The target is a TGS domain-containing protein from a Dehalococcoidales bacterium.

Target sequence: MELTQLDDDAAEGFRAEFGITEPGLDRIIKLSYELLGLISFFTIASDEVKAWSIPKGTDALKAAGKIHSDMERGFIRAEVISYNDMVKCGSLSEAHKKGLLRLEGKSYIVQDGDVITFLFNV

Starting nanobody (both chains numbered sequentially): QVQLVESGGGLVQAGGSLRLSCAASGSPISIYAIGWYRQAPGKQRDFLAVITTDGATDYADSVKGRFTISRDNAKNTAYLQMNSLKVEDTAVYYCAALGNLSHPNSYWGQGTQVTVSS

Co-folded model of the target and the binder:
């Protein structure tokens, strides 16, 4: 399900591919997000990057629920790295080596561009 | 699949210390974040501590400063060091290999009893 919702305009994690997208289309999509009060966070699983749209001010518990209700119900912690730190590291593996991932609880307010690994018990 | 067996539980006097072990088999513990939980009779299972695959840790407020989670991937084992034990720490203690999007199932041990006497 989530794989079919990924599109070039929503996938911030692949900005290098963005150069083939028309500049005007990108601006319209960004303005739509701003008008709707939305932000994006990303998950990485088995080298697959997915983008998720949530209202600004959404906490980590509810963000997990956007992915699946089981993850909300079984939520333990979120491992979070900012988009900027992720880009500087080049990979999640390098971010782990540098200790840049933070453990956050249920009430952490998700920030635009966060890359999140949810830990859950289901 | 990973199988987990807790050990190191027992009877200890208040103020004492105890070290629990969580031995894994069937899969390397290195691919899992590991959690420790406890359950007193008639109560829900409570989260105590988590250690990630790269060694970051976090704790429930009730045990912060008294309990320390650690892992030794070479021995395929995780640990919970419990200091300054209180009667209210009496419970069955469980370790768990926690799920994430890459491997969503969680796996539990059978538990080890810890009894803290005054």
């Amino acid at each position: 399900m989530e794989l079919t919702q990924l599109d070039d305009d929503a996938a911030e994690g692949f900005r290098a591919e963005f150069g083939i997208t028309e500049p005007g289309l990108d601006r319209i999509i960004k303005l739509s997000y701003e008008l709707l009060g939305l932000i994006s966070f990303f998950t990485i699983a088995s080298d697959e990057v997915k983008a998720w749209s949530i209202p600004k001010g959404t906490d980590a518990l509810k963000a997990a629920g956007k992915i699946h209700s089981d993850m909300e119900r079984g939520f333990i912690r979120a491992e979070v790295i900012s988009y900027n730190d992720m880009v500087k590291c080049g990979s999640l593996s390098e971010a782990h080596k540098k200790g840049l991932l933070r453990l956050e609880g249920k009430s952490y307010i998700v920030q635009d561009g966060d890359v999140i690994t949810f830990l859950f018990n289901v | 699949q990973v199988q987990l067996v807790e050990s190191g539980g027992g009877l200890v006097q208040a103020g004492g210390s105890l070290r629990l072990s969580c031995a894994a088999s069937g899969s390397p513990i290195s691919i899992y974040a590991i959690g420790w939980y406890r359950q007193a009779p008639g109560k829900q299972r409570d989260f105590l501590a988590v250690i990630t695959t790269d060694g970051a840790t976090d704790y429930a407020d009730s045990v912060k400063g008294r309990f320390t989670i650690s892992r030794d991937n070479a021995k395929n084992t995780a640990y919970l060091q419990m200091n300054s034990l209180k009667v209210e720490d009496t419970a069955v203690y469980y370790c768990a290999a926690l799920g994430n999007l890459s491997h969503p199932n969680s796996y539990w041990g059978q538990g080890t009893q810890v009894t803290v006497s005054s």

All structures and binding outcomes below came from computation, and none was measured.

## Mutant 1: L101→P/S106→T

These two CDR3 changes together were predicted to be strongly deleterious. In the parent, binder L101 lay against target T43 and M71, while binder S106 hydrogen-bonded to the backbone of target F120 and touched N121. The mutant could not be placed reliably on the target. Proline shortens the hydrophobic reach and restricts the backbone, so it may have distorted the loop, but neither change was tested alone.

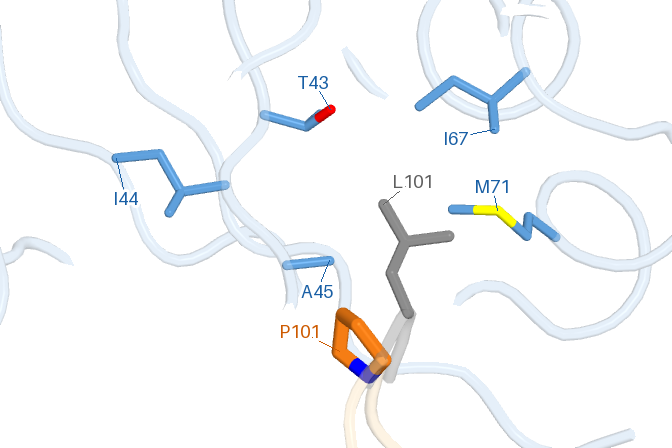
L101→P overlaid on the parent's pose near target T43, A45 and M71, with the old side chain gray, the new one orange and target residues blue. These views use one predicted model apiece and draw its polar contacts as dashes; the text follows the consensus of the predictions, so the two can differ.

## Mutant 2: A56→V

A56→V in CDR2 was predicted to be neutral. Valine touched target L103, as alanine had. Nearby, binder T52 gained a hydrogen bond to target E79 and binder D54 reached target L101, without a net benefit. The starting design remained the parent.

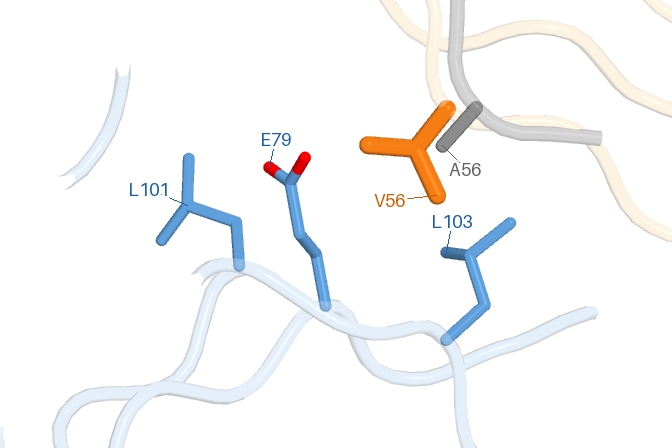
A56→V with target E79, L101 and L103.

## Mutant 3: A56→V/G99→A

Pairing A56→V with G99→A in CDR3 was expected to enhance affinity. Binder V56 now touched target L101 as well as L103. Binder A99 kept glycine's backbone-to-backbone hydrogen bond with target F120 and added packing against that residue. Elsewhere, binder N100 met target T117, binder S106 hydrogen-bonded to target N121, and binder D54 no longer sat close to the like charge of target E79.

Since A56→V alone had been neutral, G99→A probably made the difference, though it may have needed the valine. A methyl group can add contact while making a loop less flexible. Both changes were carried forward.

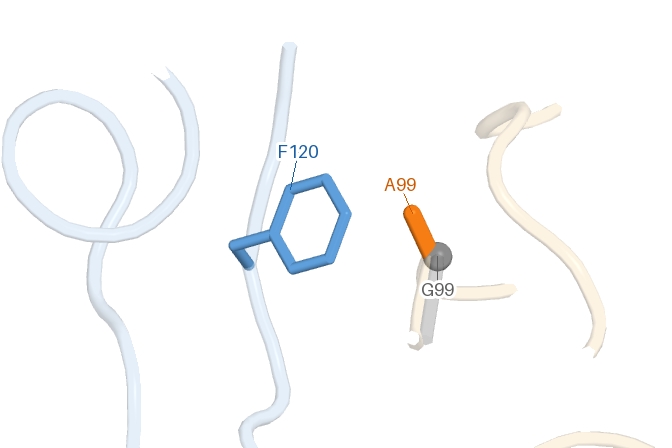
G99→A beside target F120.

## Mutant 4: L98→R

L98→R in CDR3 was expected to reduce affinity sharply. The parent's leucine rested on target I76, whereas the mutant had no dependable bound structure. A long, charged side chain was probably a poor match for this hydrophobic spot.

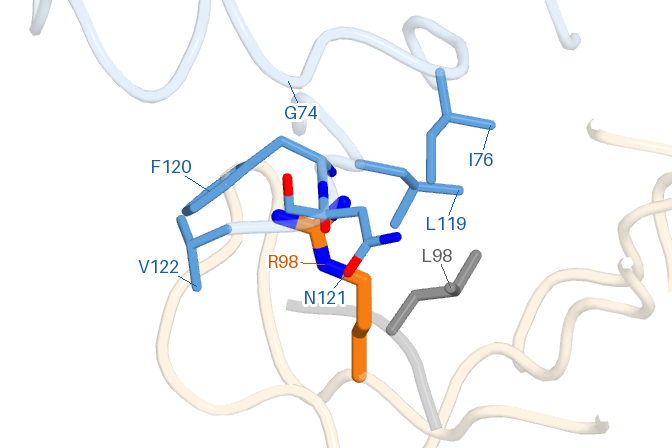
L98→R overlaid on the parent's pose near target I76, L119, F120 and N121.

## Mutant 5: L98→W

With L98→W, the design was far inferior by the score. Its placement was uncertain, so nothing could be said about a replacement for the leucine's contact with target I76. Tryptophan is hydrophobic, which suggested that size and shape mattered here as well as polarity.

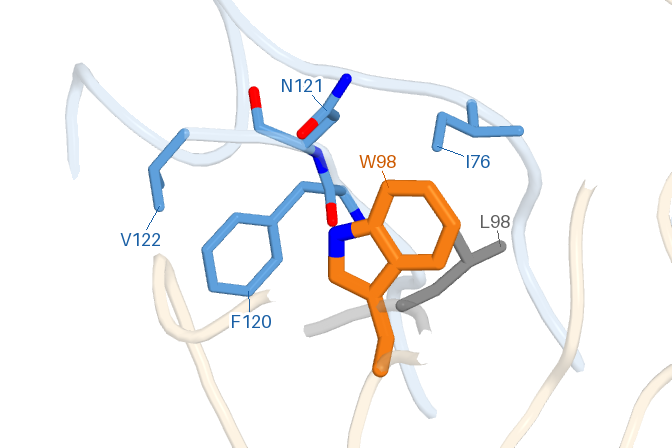
L98→W overlaid on the parent's pose near target I76, F120, N121 and V122.

## Mutant 6: L101→F

The CDR3 change L101→F was predicted to be highly deleterious. The binder's leucine had fitted against target T43, A45 and M71, and no convincing complex emerged with phenylalanine. A rigid, flat ring may not have suited a surface that accommodated a branched aliphatic side chain.

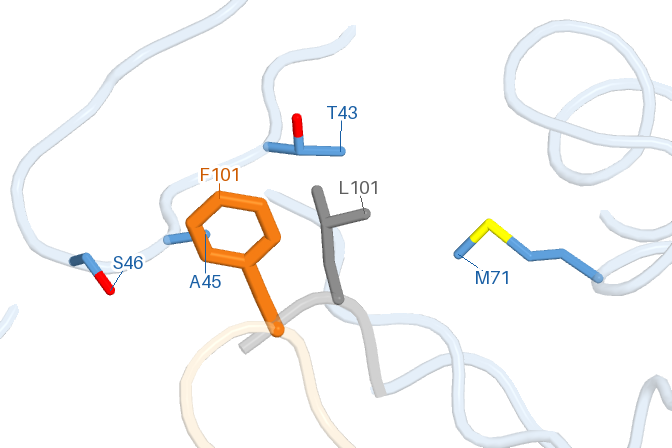
L101→F overlaid on the parent's pose near target T43, A45, S46 and M71.

## Mutant 7: D58→W

A large drop in affinity was expected from D58→W in CDR2. The aspartate had formed a salt bridge with target R77 and touched both R77 and L103. The mutant's binding mode was unresolved. Tryptophan can stack on arginine, but here it removed the charge pairing and added bulk, and either could have been costly.

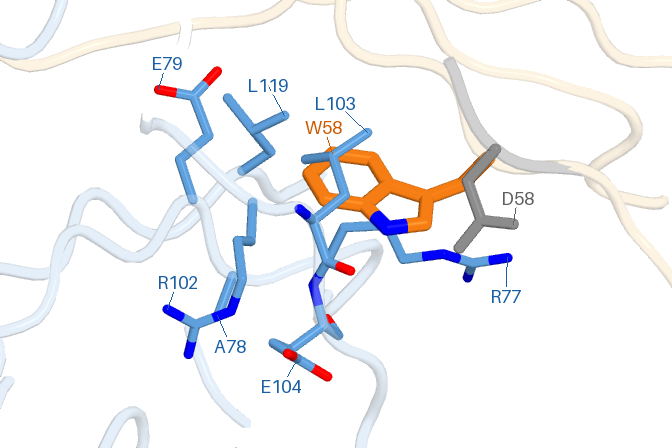
D58→W overlaid on the parent's pose near target R77, E79 and L103.

## Mutant 8: D54→H

D54→H in CDR2 was predicted to be strongly beneficial. Aspartate had touched and hydrogen-bonded to target H96. Histidine instead hydrogen-bonded to target E79 and lay against target L92 and L101. Binder T52 also gained a hydrogen bond to E79, and binder V56 extended its contacts to target H96 and R102, while binder N100 lost its packing on target T117.

One plausible reason was the removal of a negative charge from the neighborhood of E79 and the leucines, which may have let CDR2 settle more fully. The new contacts alone did not prove that histidine itself was needed. This mutant became the parent.

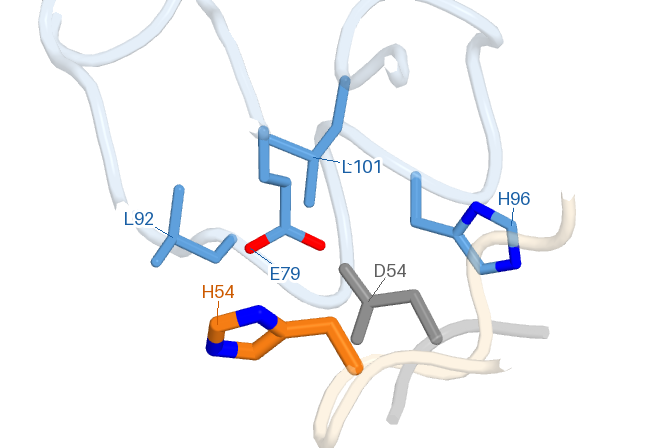
D54→H with target E79, L92, H96 and L101.

## Mutant 9: T52→H

Making T52→H in CDR2 left the design far inferior by the score. The threonine had hydrogen-bonded to target E79 and nestled against E79 and L103, and the mutant gave no trustworthy pose. Histidine can also donate a hydrogen bond, but its ring was probably too large for this position.

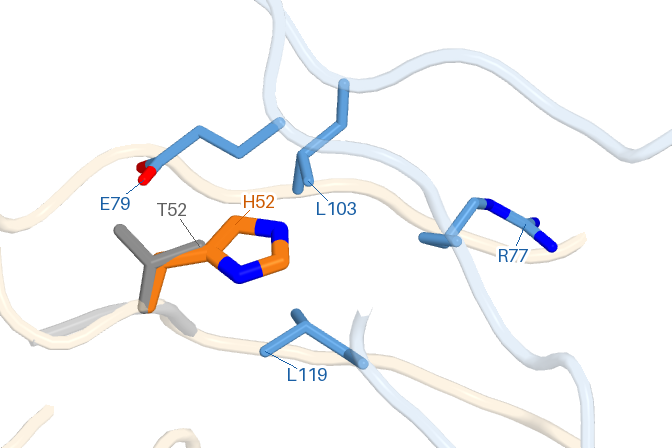
T52→H overlaid on the parent's pose near target R77, E79, L103 and L119.

## Mutant 10: S106→P

The predicted effect of S106→P in CDR3 was neutral. The serine's hydrogen bond, by now to the backbone of target V122, gave way to proline packing on target N121, which binder L98 also reached. Either the hydrogen bond contributed little or the new packing made up for it. The parent kept its serine.

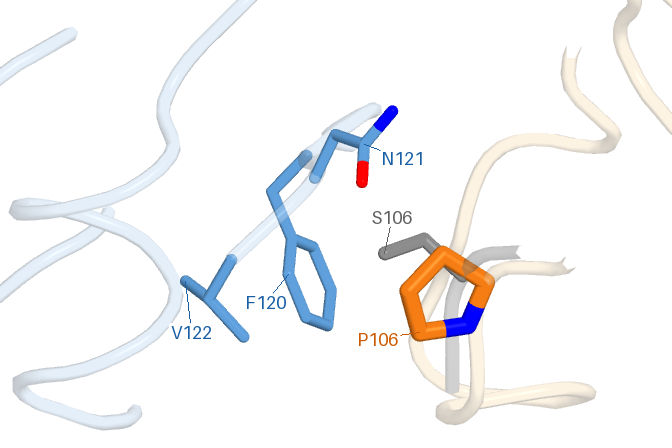
S106→P with target F120, N121 and V122.

## Mutant 11: N100→S

N100→S in CDR3 was superior to the parent by the score. Both asparagine and serine only grazed the target strand from T117 to F120, and binder S102 lost a hydrogen bond to the backbone of target S46. The contacts therefore did not explain the gain, although a smaller residue might have eased the loop's conformation. The change was carried forward.

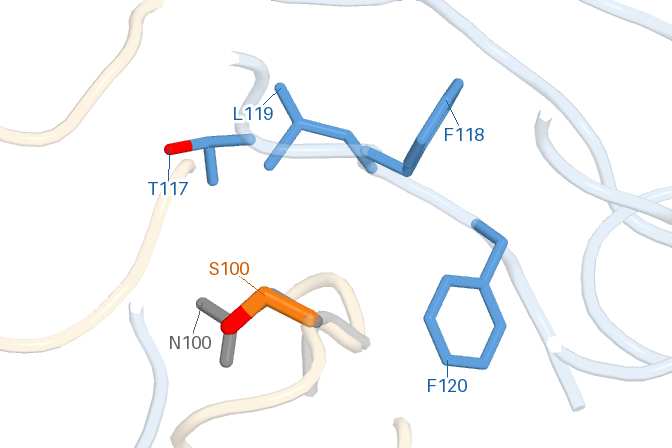
N100→S beside target T117, F118, L119 and F120.

## Mutant 12: L98→I/A99→F

The adjacent CDR3 changes L98→I/A99→F were expected to reduce affinity greatly. In the parent, binder L98 covered target I76, and binder A99 made its packing contact and backbone hydrogen bond with target F120. No reliable arrangement was found for the mutant. Phenylalanine may have crowded the backbone pairing, or isoleucine's different branching may have fitted poorly, and the two effects could not be separated.

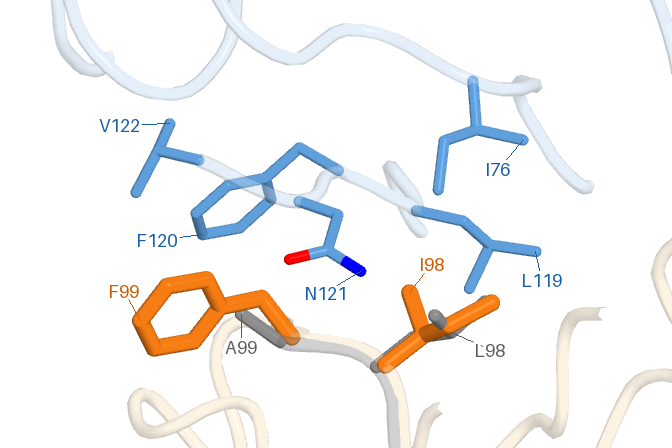
L98→I/A99→F near target I76, L119, F120 and N121.

## Mutant 13: P104→G

P104→G in CDR3 was predicted to be deleterious. Neither residue made more than marginal contact with target F120 and V122, and binder S106 even gained a hydrogen bond to the F120 backbone. The loss was thus more likely conformational: proline restrains a loop, while glycine frees it and can raise the cost of ordering it on binding.

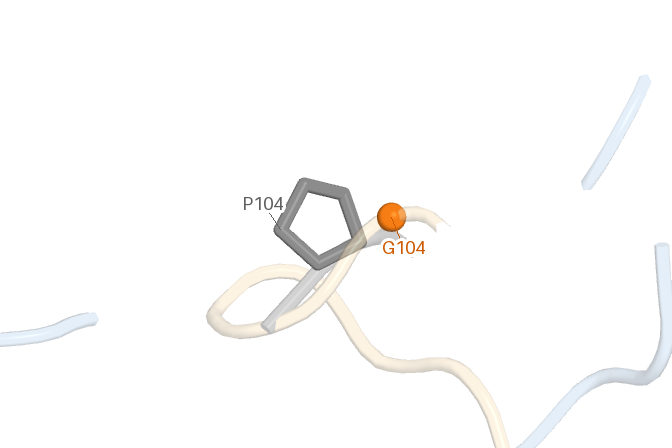
P104→G, with no target residue close enough to be drawn.

## Mutant 14: H54→A

H54→A in CDR2 was about level with the parent by the score. Histidine had hydrogen-bonded to target E79, touched target L92 and L101, and used its backbone to hydrogen-bond to target H96. Alanine scarcely reached any of them. That so much contact was dispensable suggested that the earlier gain came mainly from losing the aspartate. The parent was unchanged.

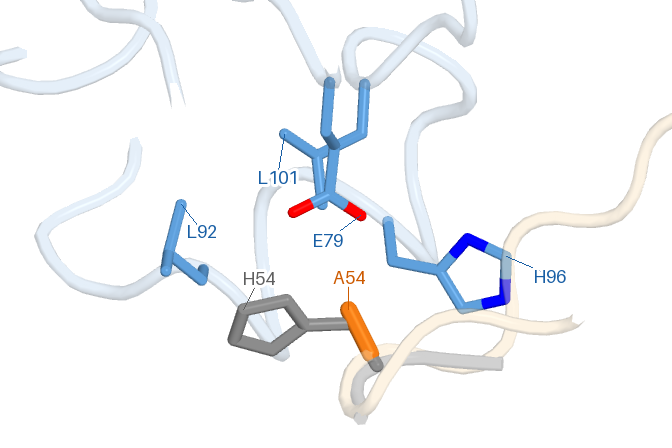
H54→A with target E79, L92, H96 and L101.

## Mutant 15: H54→V

H54→V was expected to leave affinity about the same. Valine gave up the histidine's hydrogen bonds and sat against target L92 and S93. Three quite different side chains had now performed alike, supporting the inference that this position mostly needed to avoid a negative charge. Histidine was retained.

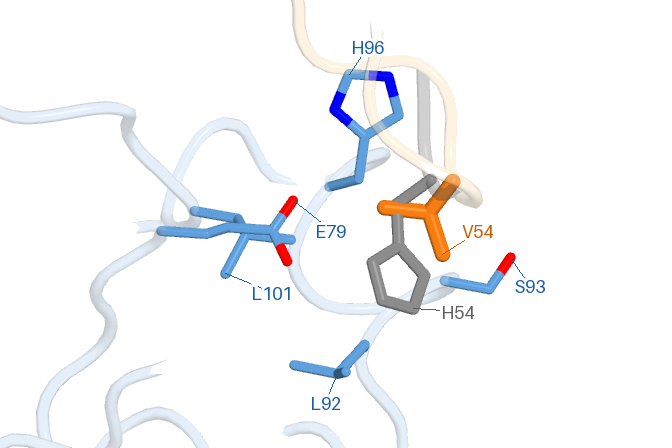
H54→V with target E79, L92, S93, H96 and L101.

## Mutant 16: A99→V

For A99→V in CDR3, the prediction was strongly deleterious. Valine kept both the backbone hydrogen bond and the packing with target F120, while binder D58 gained packing on target R77 and the backbone of binder Y59 hydrogen-bonded to it. These contacts did not account for the loss. A branched side chain may have strained a site with room for only a methyl group, which would also fit the result with L98→I/A99→F.

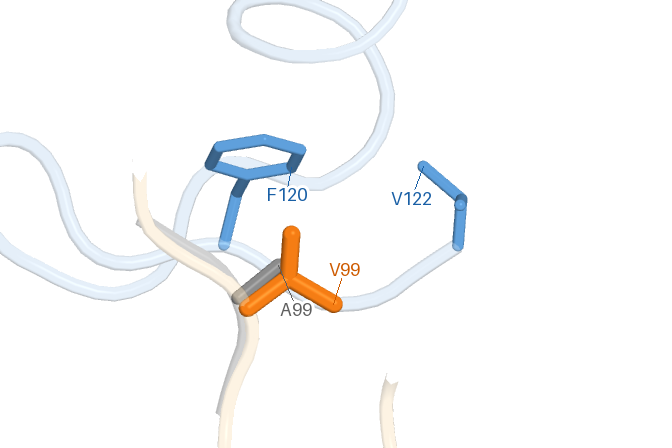
A99→V with target F120 and V122.

## The final design

The best design was mutant 11, carrying D54→H/A56→V/G99→A/N100→S. It was far superior to the starting nanobody by the score, and its interface was modelled with confidence.

Final sequence: QVQLVESGGGLVQAGGSLRLSCAASGSPISIYAIGWYRQAPGKQRDFLAVITTHGVTDYADSVKGRFTISRDNAKNTAYLQMNSLKVEDTAVYYCAALASLSHPNSYWGQGTQVTVSS

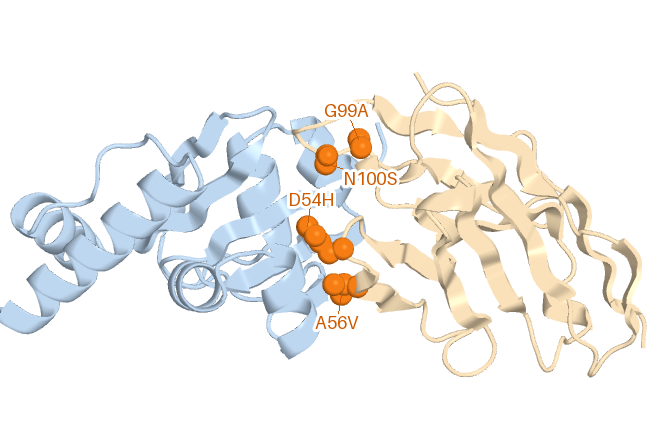
The final complex, with the target pale blue, the binder pale orange and the side chains that differ from the start as orange spheres.

## What the predictions favored

In CDR3, the predictions favored a close fit of modest hydrophobic side chains: binder L98 on target I76, binder A99 paired with the backbone of target F120, and binder L101 on target T43, A45 and M71. Proline was preferred to glycine at binder position 104 and serine to asparagine at 100, while 106 accepted serine or proline.

In CDR2, they favored a small hydrogen-bonding residue at 52 for target E79, an aspartate at 58 for target R77, and a small hydrophobic residue at 56 over target L103. Histidine, alanine and valine all served at 54. Binder A33 on target L119, F47 on target I76 and R77, and Y37 hydrogen-bonding to target N121 completed the interface, but were never varied.

The things to avoid were aspartate at binder position 54, arginine at 98, anything larger than alanine at 99, and aromatic rings at 52, 58, 98 or 101.